Mutating a nanobody against a bacterial universal stress protein

The target, a bacterial universal stress protein: MFKKILIVVDNSEVMKDAVEYTTTLFPDAFFYLFSIINLGSFSGFYTKAVYKEMNQLSQETFLMLEGLLEKKSIQFTTETEVGDPVSEVLSFARNNGVDLIVMETHAGITANKIKLGKTTFSMIMHSSIPVLLLGEDLKPNPSPRILHPTTGSKYSELATQITGEVAAQWKSTIDVLVLSGDKESVKTRVEGILANSKAKGNFSFAEHGKEVSSVISQASNADIIIGSRGSPRKSYKLRFIFRPLALDPHIRLIVAFLPKPFLLVCD

The starting nanobody, numbered sequentially like the target: DVQLQASGGGSVQAGGSLRLSCVASQNIVGTVQMGWYRQVPGSQRERVALIYRDRTDYAGSVEGRFTISRDNAKNSIYLQMNNLKPEDSAVYYCRANADWLYWGQGTQVTVSS

Here is the predicted structure of the unmutated complex.
């Protein structure tokens, strides 16, 4: 269960919805509202003026979010840093025992911009803790239906454990989509892991070559997707379990057509 | 530019107390977010305490032992550190988030067993 959650705060119009969504899922957590001001492309005499403007916007956003959190009696604090967003977030998370990072993908369906942002991509690649990726059109739901795509590999065990734990907490159903491997052995292994949280999954199996389209198709009946990134220190082949979602060109298409929150378990 | 002058560090035995002070060169205390941070060599800085408006916040490792406060008339913030432990040994920095993110010079705190 996630107890210390870092929300990457930007000044987007949808930040209120992201905070409302996340606090509905984790009402008993402590929240870090974390704003990073990236001045990397600004120089010279304008740097302080740009900082002042961005910081003023961040403080206004914090005031609004603080009001929401106080109304819900949620415990939180705020932090502002200057620097590279990924580096600052991961350092803060490590030093403060953060167990979940929440961020907007800023991925979209705008024509030739169907991509993950550089910050989102870099966070996914370098995080050692789970990342909850939030898109647009968030609907707070204390009992979301879970889609769990998995191969049943050792790299997906933590994602399956987390799926079982949050499903028990949320009182949610779990649809397990087995992407590959021997159907009976993967099903048995996943069932064993879910049973540790007294959870059960409804199993389905992707056809070979249709793994991505099966995820997209089943996501229409889900409220949240929980899956594994794979090991960050393995070769690309071993990390491939979720490379379609993070790195592969097919991931760009999935993100464009998958308007669902995605809890990406990084280990 | 805002200058922050931190002081009050020193050596103390475990269980002892110290009080850190940070004086700002401009009248900003009470209007901006300020805090105390600490750094052990080889590690990144970590936030210890925050004060802004009517809010204070503490790292879990120091909650109940450390108290941040301010005196707007003296343009200063303070960190009262009680029941000090060897793991509290670090360089302590004050920070102000004004028209820039300003840092004070560090003050060394050393807690011996």

All structures and binding outcomes here are computed predictions, not measurements.

1. If we mutate Y to E at position 52 (CDR2) and D to L at position 99 (CDR3) of the starting design, our template, is the binder stronger or weaker? Result: predicted to be much weaker. Y52 only grazes target Q59, D99 rests against target K52, and the variant has no reliable pose. Removing an acid beside a lysine may hurt, but either mutation could be responsible.

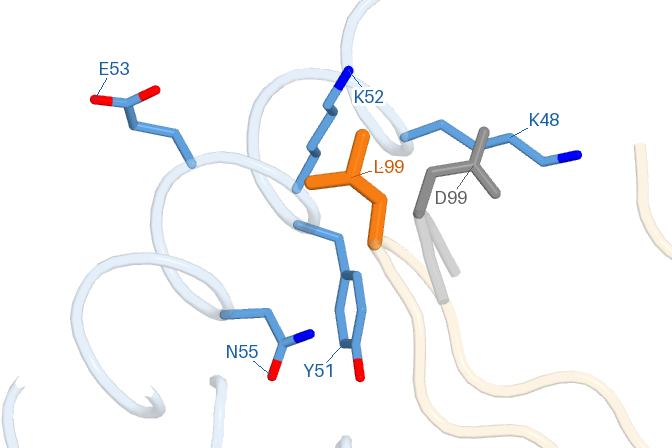
D to L at position 99, laid onto the template's pose near target K48, Y51, K52, E53 and N55 (old side chain gray, new orange, target blue). Only one of the repeated predictions is pictured each time, with dashes for its possible hydrogen bonds; the description keeps to bonds found in a majority of the models.

2. Does D to S at position 57, in CDR2, make the binder stickier? Result: no, less sticky in the model. The shorter serine still touches target T77 but loses the hydrogen bond to it. Despite some new contacts elsewhere, binder R47 loses its hydrogen bonds to target T77 and T78, and binder R95 its salt bridge to target E79, suggesting a disturbance along this strand.

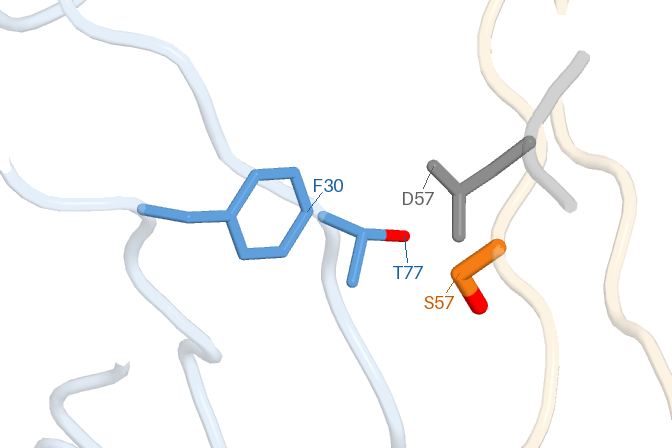
D to S at position 57, with target F30 and T77.

3. Say whether R to W at position 55 (CDR2) with N to L at position 97 (CDR3) raises binding. Result: it doesn't; predicted binding falls sharply. In the template, R55 pairs with target E70 and lies against target F76, while N97 hydrogen-bonds to target Y51 and N55. The variant finds no convincing pose, perhaps because hydrophobic replacements cannot reproduce those polar bonds.

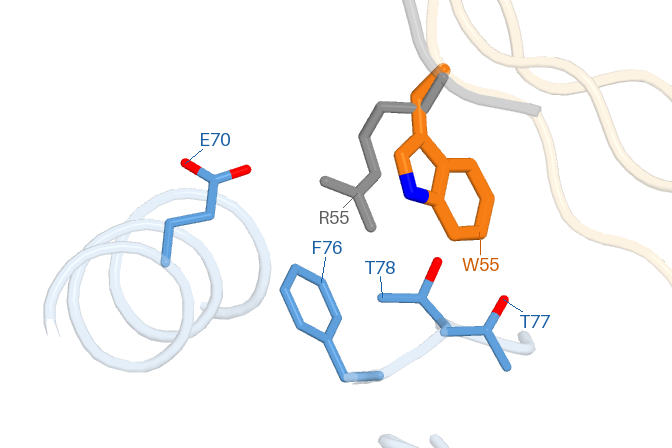
R to W at position 55, laid onto the template's pose near target E70, F76, T77 and T78.

4. With R to K at position 53 (CDR2) and Y to R at position 102 (CDR3), would you expect a stronger or weaker binder? Result: far weaker, by prediction. R53 leans on target L63 and Y102 hydrogen-bonds to target K48, but the variant cannot be placed with confidence. An arginine facing that lysine could be repelled, though the lysine at 53 may also contribute.

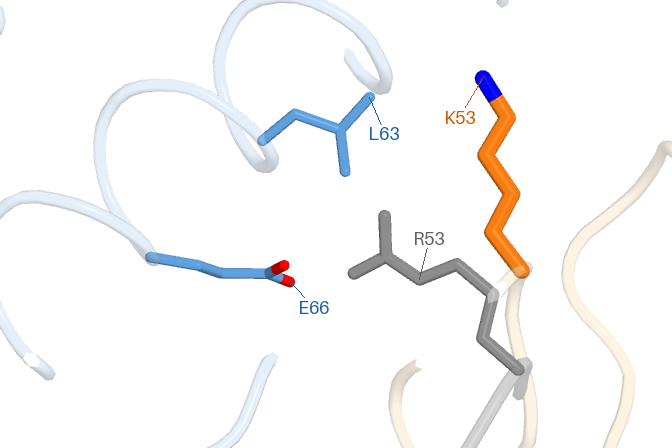
R to K at position 53, with target L63 and E66.

5. Does R to H at position 95, in CDR3, make the binder stickier? Result: no, it is modelled as far less sticky. R95 forms salt bridges with target E79 and E81 and hydrogen-bonds to the backbone of target T80. Histidine, shorter and mostly uncharged, probably cannot span these acids, and this mutation alone leaves no dependable pose.

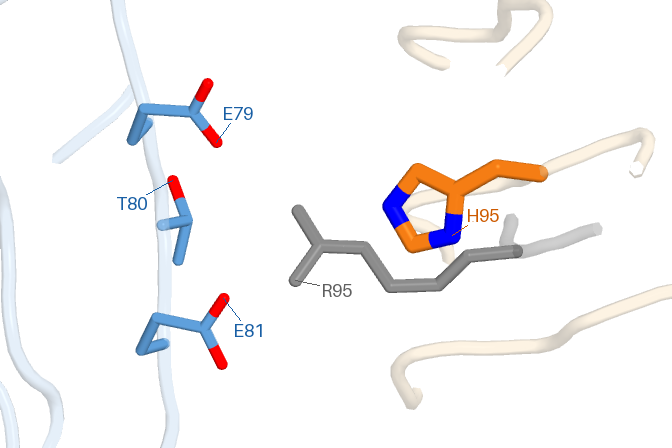
R to H at position 95, with target E79, T80 and E81.

6. Do A to Y at position 98 and D to S at position 99, both in CDR3, raise binding? Result: they don't; they lower predicted binding. Y98 keeps alanine's hydrogen bond to target N55, which uses the binder's backbone. S99 only brushes target Y51 and K52, whereas D99 sits against the lysine. That lost contact is a plausible cause, though the bulky tyrosine is not cleared.

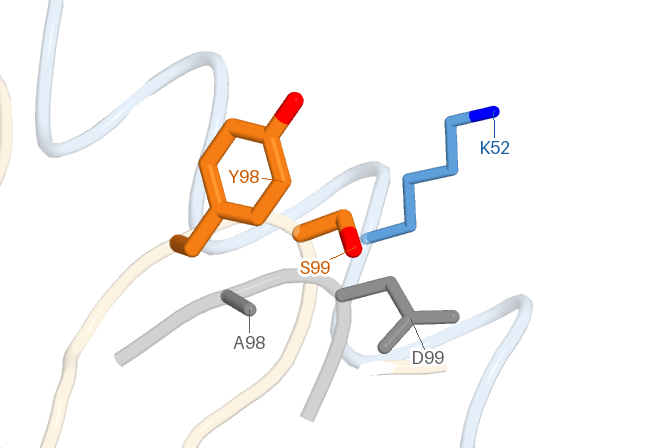
A to Y at position 98 and D to S at position 99, with target K52.

7. If we make R to K at position 55, in CDR2, is the binder stronger or weaker? Result: weaker in the prediction. Lysine keeps the contact with target F76 but loses the salt bridge to target E70. Since the charge is unchanged, arginine's reach and broad tip seem to matter.

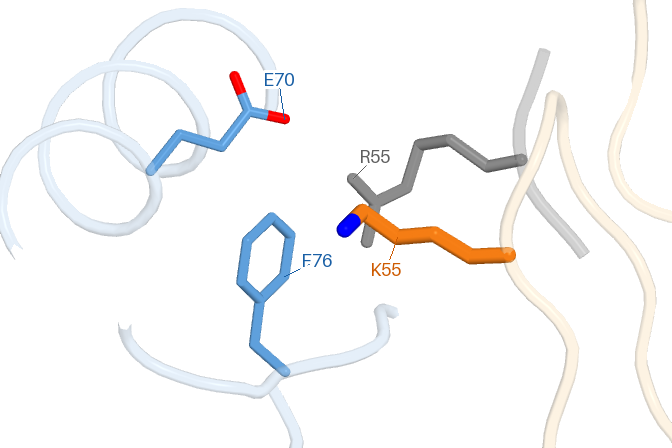
R to K at position 55, with target E70 and F76.

8. Does Y to R at position 52, in CDR2, make the binder stickier? Result: yes, it is predicted to be stickier. Tyrosine hardly reaches target Q59, whereas arginine forms a salt bridge with target E66, apparently supplying a partner for this helix acid. Binder Q44 also gains contact with target N95, and binder R55 a hydrogen bond to the backbone of target F76. This variant becomes the template.

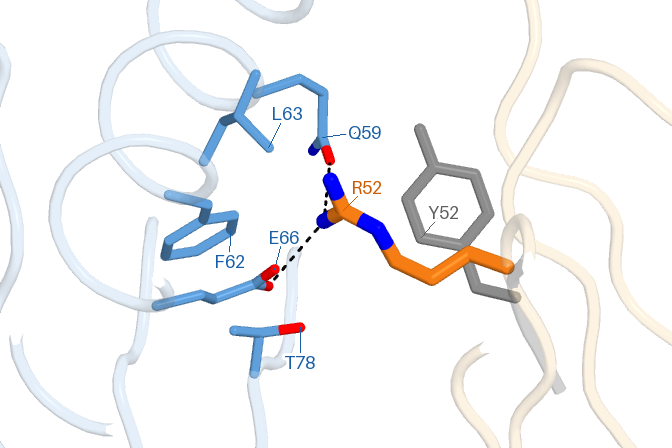
Y to R at position 52, with target Q59, F62, L63, E66 and T78.

9. Say whether R to S at position 52 (CDR2) with L to K at position 101 (CDR3) raises binding. Result: it doesn't; computed binding drops steeply, with no reliable pose. Serine cannot keep the salt bridge to target E66, and lysine puts a charge where leucine nestles against target Y51, E81 and V82. Either could be costly.

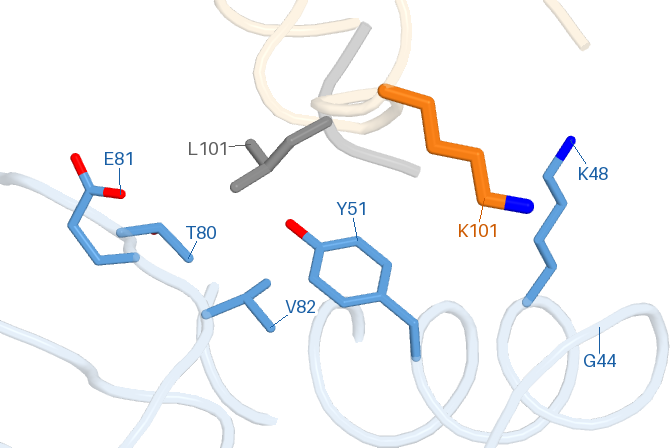
L to K at position 101, laid onto the template's pose near target G44, K48, Y51, T80, E81 and V82.

10. Would R to M at position 55 (CDR2) with N to Q at position 97 (CDR3) give a stronger or weaker binder? Result: much weaker in the model, with no settled pose. Methionine lacks the charge that pairs R55 with target E70. Glutamine keeps the amide of N97, but its extra length may misalign the hydrogen bonds to target Y51 and N55. We cannot separate these effects.

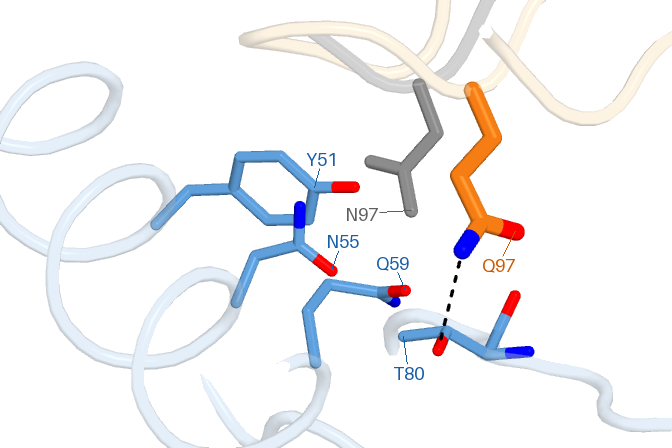
N to Q at position 97, with target Y51, N55, Q59 and T80.

11. Do R to T at position 52 (CDR2) and L to F at position 101 (CDR3) make the binder stickier? Result: no, far less sticky by prediction, and the pose is uncertain. Threonine gives up the salt bridge to target E66, while a rigid ring may crowd leucine's spot beside target Y51 and V82. The earlier tyrosine at 52 held a pose without that bridge, so its loss may not be the whole story.

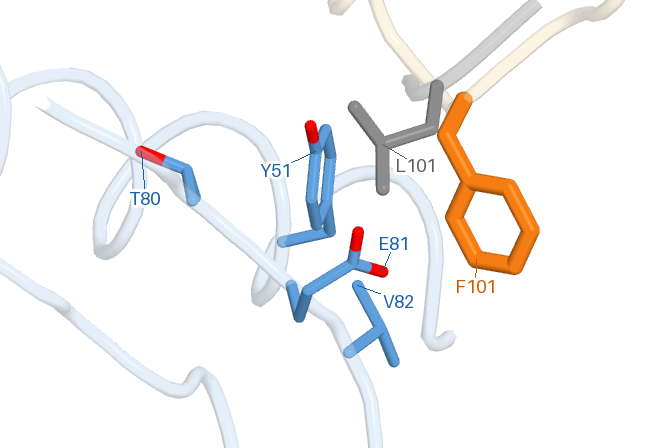
L to F at position 101, with target Y51, T80, E81 and V82.

12. Do N to K at position 97 and A to S at position 98, both in CDR3, raise binding? Result: they don't; predicted binding falls a long way, leaving no credible pose. Serine could in principle keep the backbone bond to target N55, as tyrosine does. Suspicion therefore leans toward lysine, which lacks the amide that N97 offers target Y51 and N55.

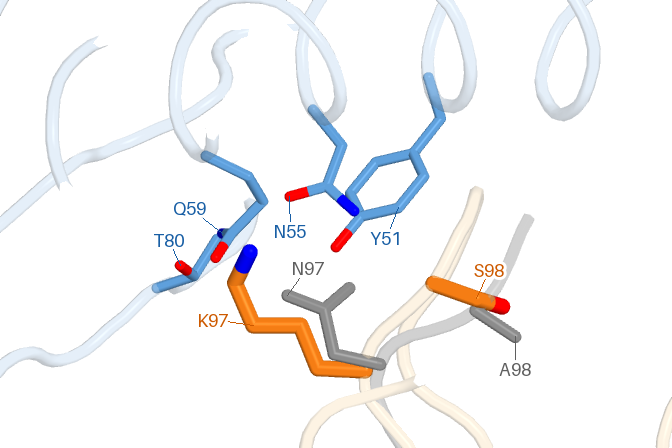
N to K at position 97 and A to S at position 98, laid onto the template's pose near target Y51, N55, Q59 and T80.

13. If we make L to M at position 101, in CDR3, is the binder stronger or weaker? Result: predicted to be weaker. Methionine keeps target V82 and picks up T80, but leaves Y51 and E81. Binder R47 also loses its hydrogen bond to the backbone of target T78. Both side chains are hydrophobic, so leucine's branched shape seems to be the advantage.

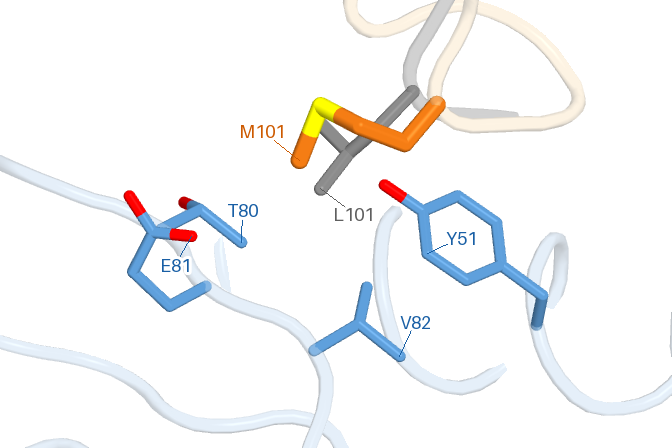
L to M at position 101, with target Y51, T80, E81 and V82.

14. Does Q to E at position 33, in CDR1, make the binder stickier? Result: yes, stickier in the model. Glutamine in the template and glutamate in the variant both just skim target Q59, T78 and T80, so the contacts do not explain the gain. This variant is now the template.

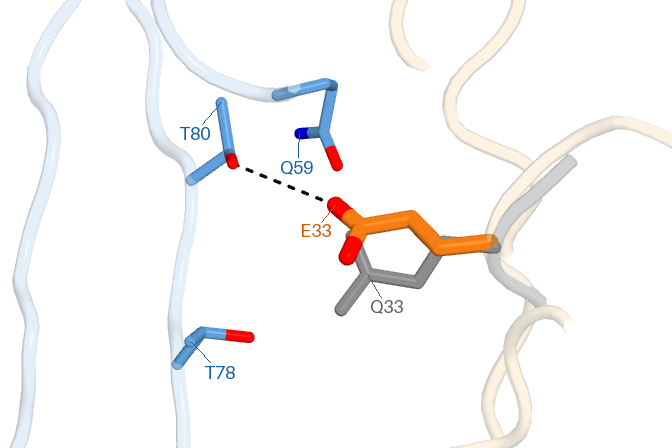
Q to E at position 33, with target Q59, T78 and T80.

15. Say whether D to N at position 57 (CDR2) with W to F at position 100 (CDR3) raises binding. Result: it doesn't; it lowers computed binding. N57 trades the hydrogen bond to target T77 for one to the backbone of T78, and binder R47 loses its bonds to both. F100 still meets target T47, K48 and Y51, but the smaller ring misses L39. Either loss may outweigh the contacts gained elsewhere.

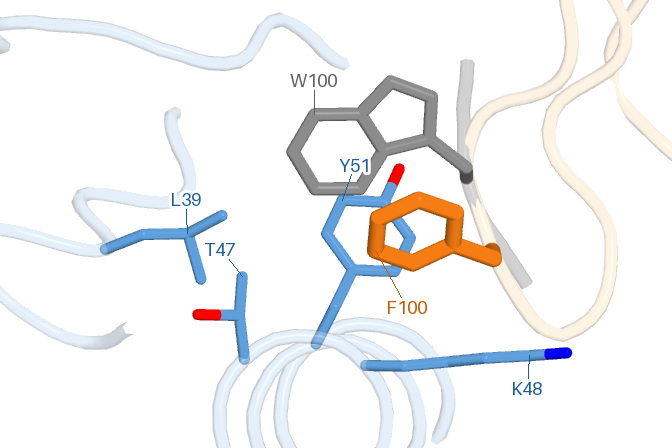
W to F at position 100, with target L39, T47, K48 and Y51.

16. Would N to Y at position 97, in CDR3, give a stronger or weaker binder? Result: far weaker by prediction, with no trustworthy pose. This time the position changes alone. Tyrosine can hydrogen-bond, but is probably too large to take asparagine's place against target Y51 and N55.

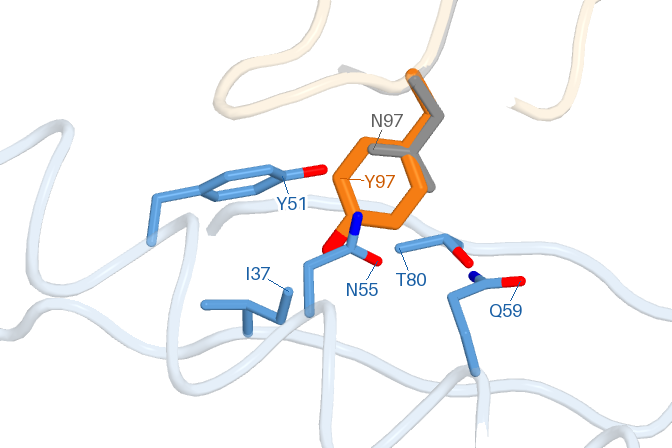
N to Y at position 97, laid onto the template's pose near target I37, Y51, N55, Q59 and T80.

17. Do L to H at position 50 and D to H at position 57, both in CDR2, make the binder stickier? Result: yes, predicted to be stickier. Like leucine, H50 only grazes target T77 and T78, now also E79. H57 gives up the hydrogen bond to target T77 but packs against it and against F30 and Y32. Binder E33 and R52 gain hydrogen bonds to target Q59, although E33 now sits near the like charge of target E79. The aromatic packing may explain the gain, but neither histidine is tried alone. Both are carried forward.

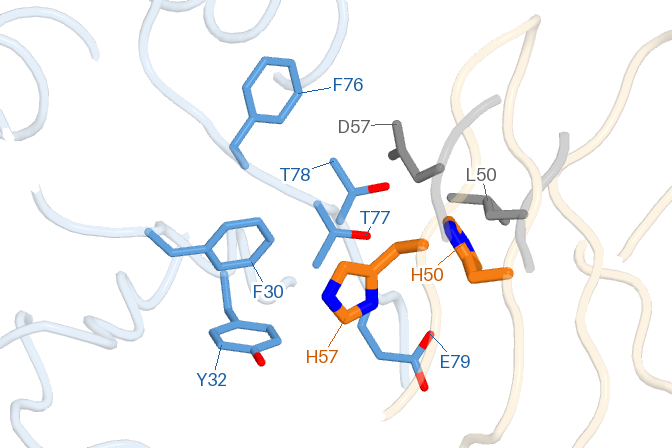
L to H at position 50 and D to H at position 57, with target F30, Y32, F76, T77, T78 and E79.

The best design is variant 17, which carries E33, H50, R52 and H57. It has a confidently modelled interface and is predicted to bind far better than the start.

Its sequence: DVQLQASGGGSVQAGGSLRLSCVASQNIVGTVEMGWYRQVPGSQRERVAHIRRDRTHYAGSVEGRFTISRDNAKNSIYLQMNNLKPEDSAVYYCRANADWLYWGQGTQVTVSS

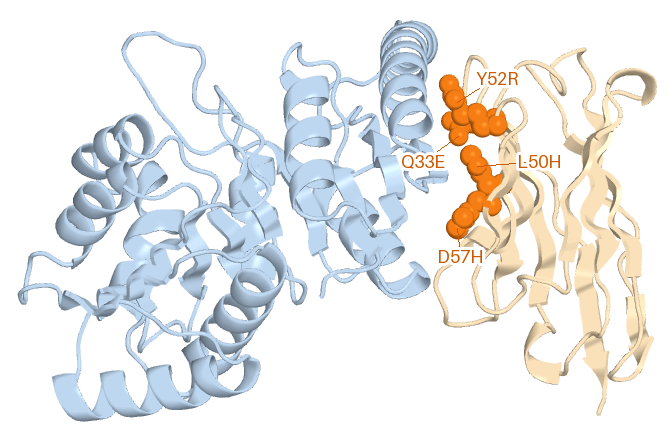
The final complex, target pale blue and binder pale orange, with side chains that differ from the start as orange spheres.

So what does this target want? The predictions favor arginines facing its acids: binder R95 for target E79 and E81, R55 for E70, and R52 for E66. Binder R47 and R53, never tested alone, add salt bridges to target E79 and E66.

In CDR3, they favor a compact amide at 97 for target Y51 and N55, and branched leucine at 101 against target Y51. Keeping D99 beside target K52, W100 reaching target L39 and Y102 bonded to target K48 also looks prudent, though these are changed only in pairs. Histidines at 50 and 57 are favored together, the latter lying on target F30 and Y32, as is glutamate at 33, for unclear reasons.

They disfavor shortening or neutralizing the tested arginines, enlarging position 97, and assuming that a similar side chain will do: even lysine at 55 and methionine at 101 weaken predicted binding.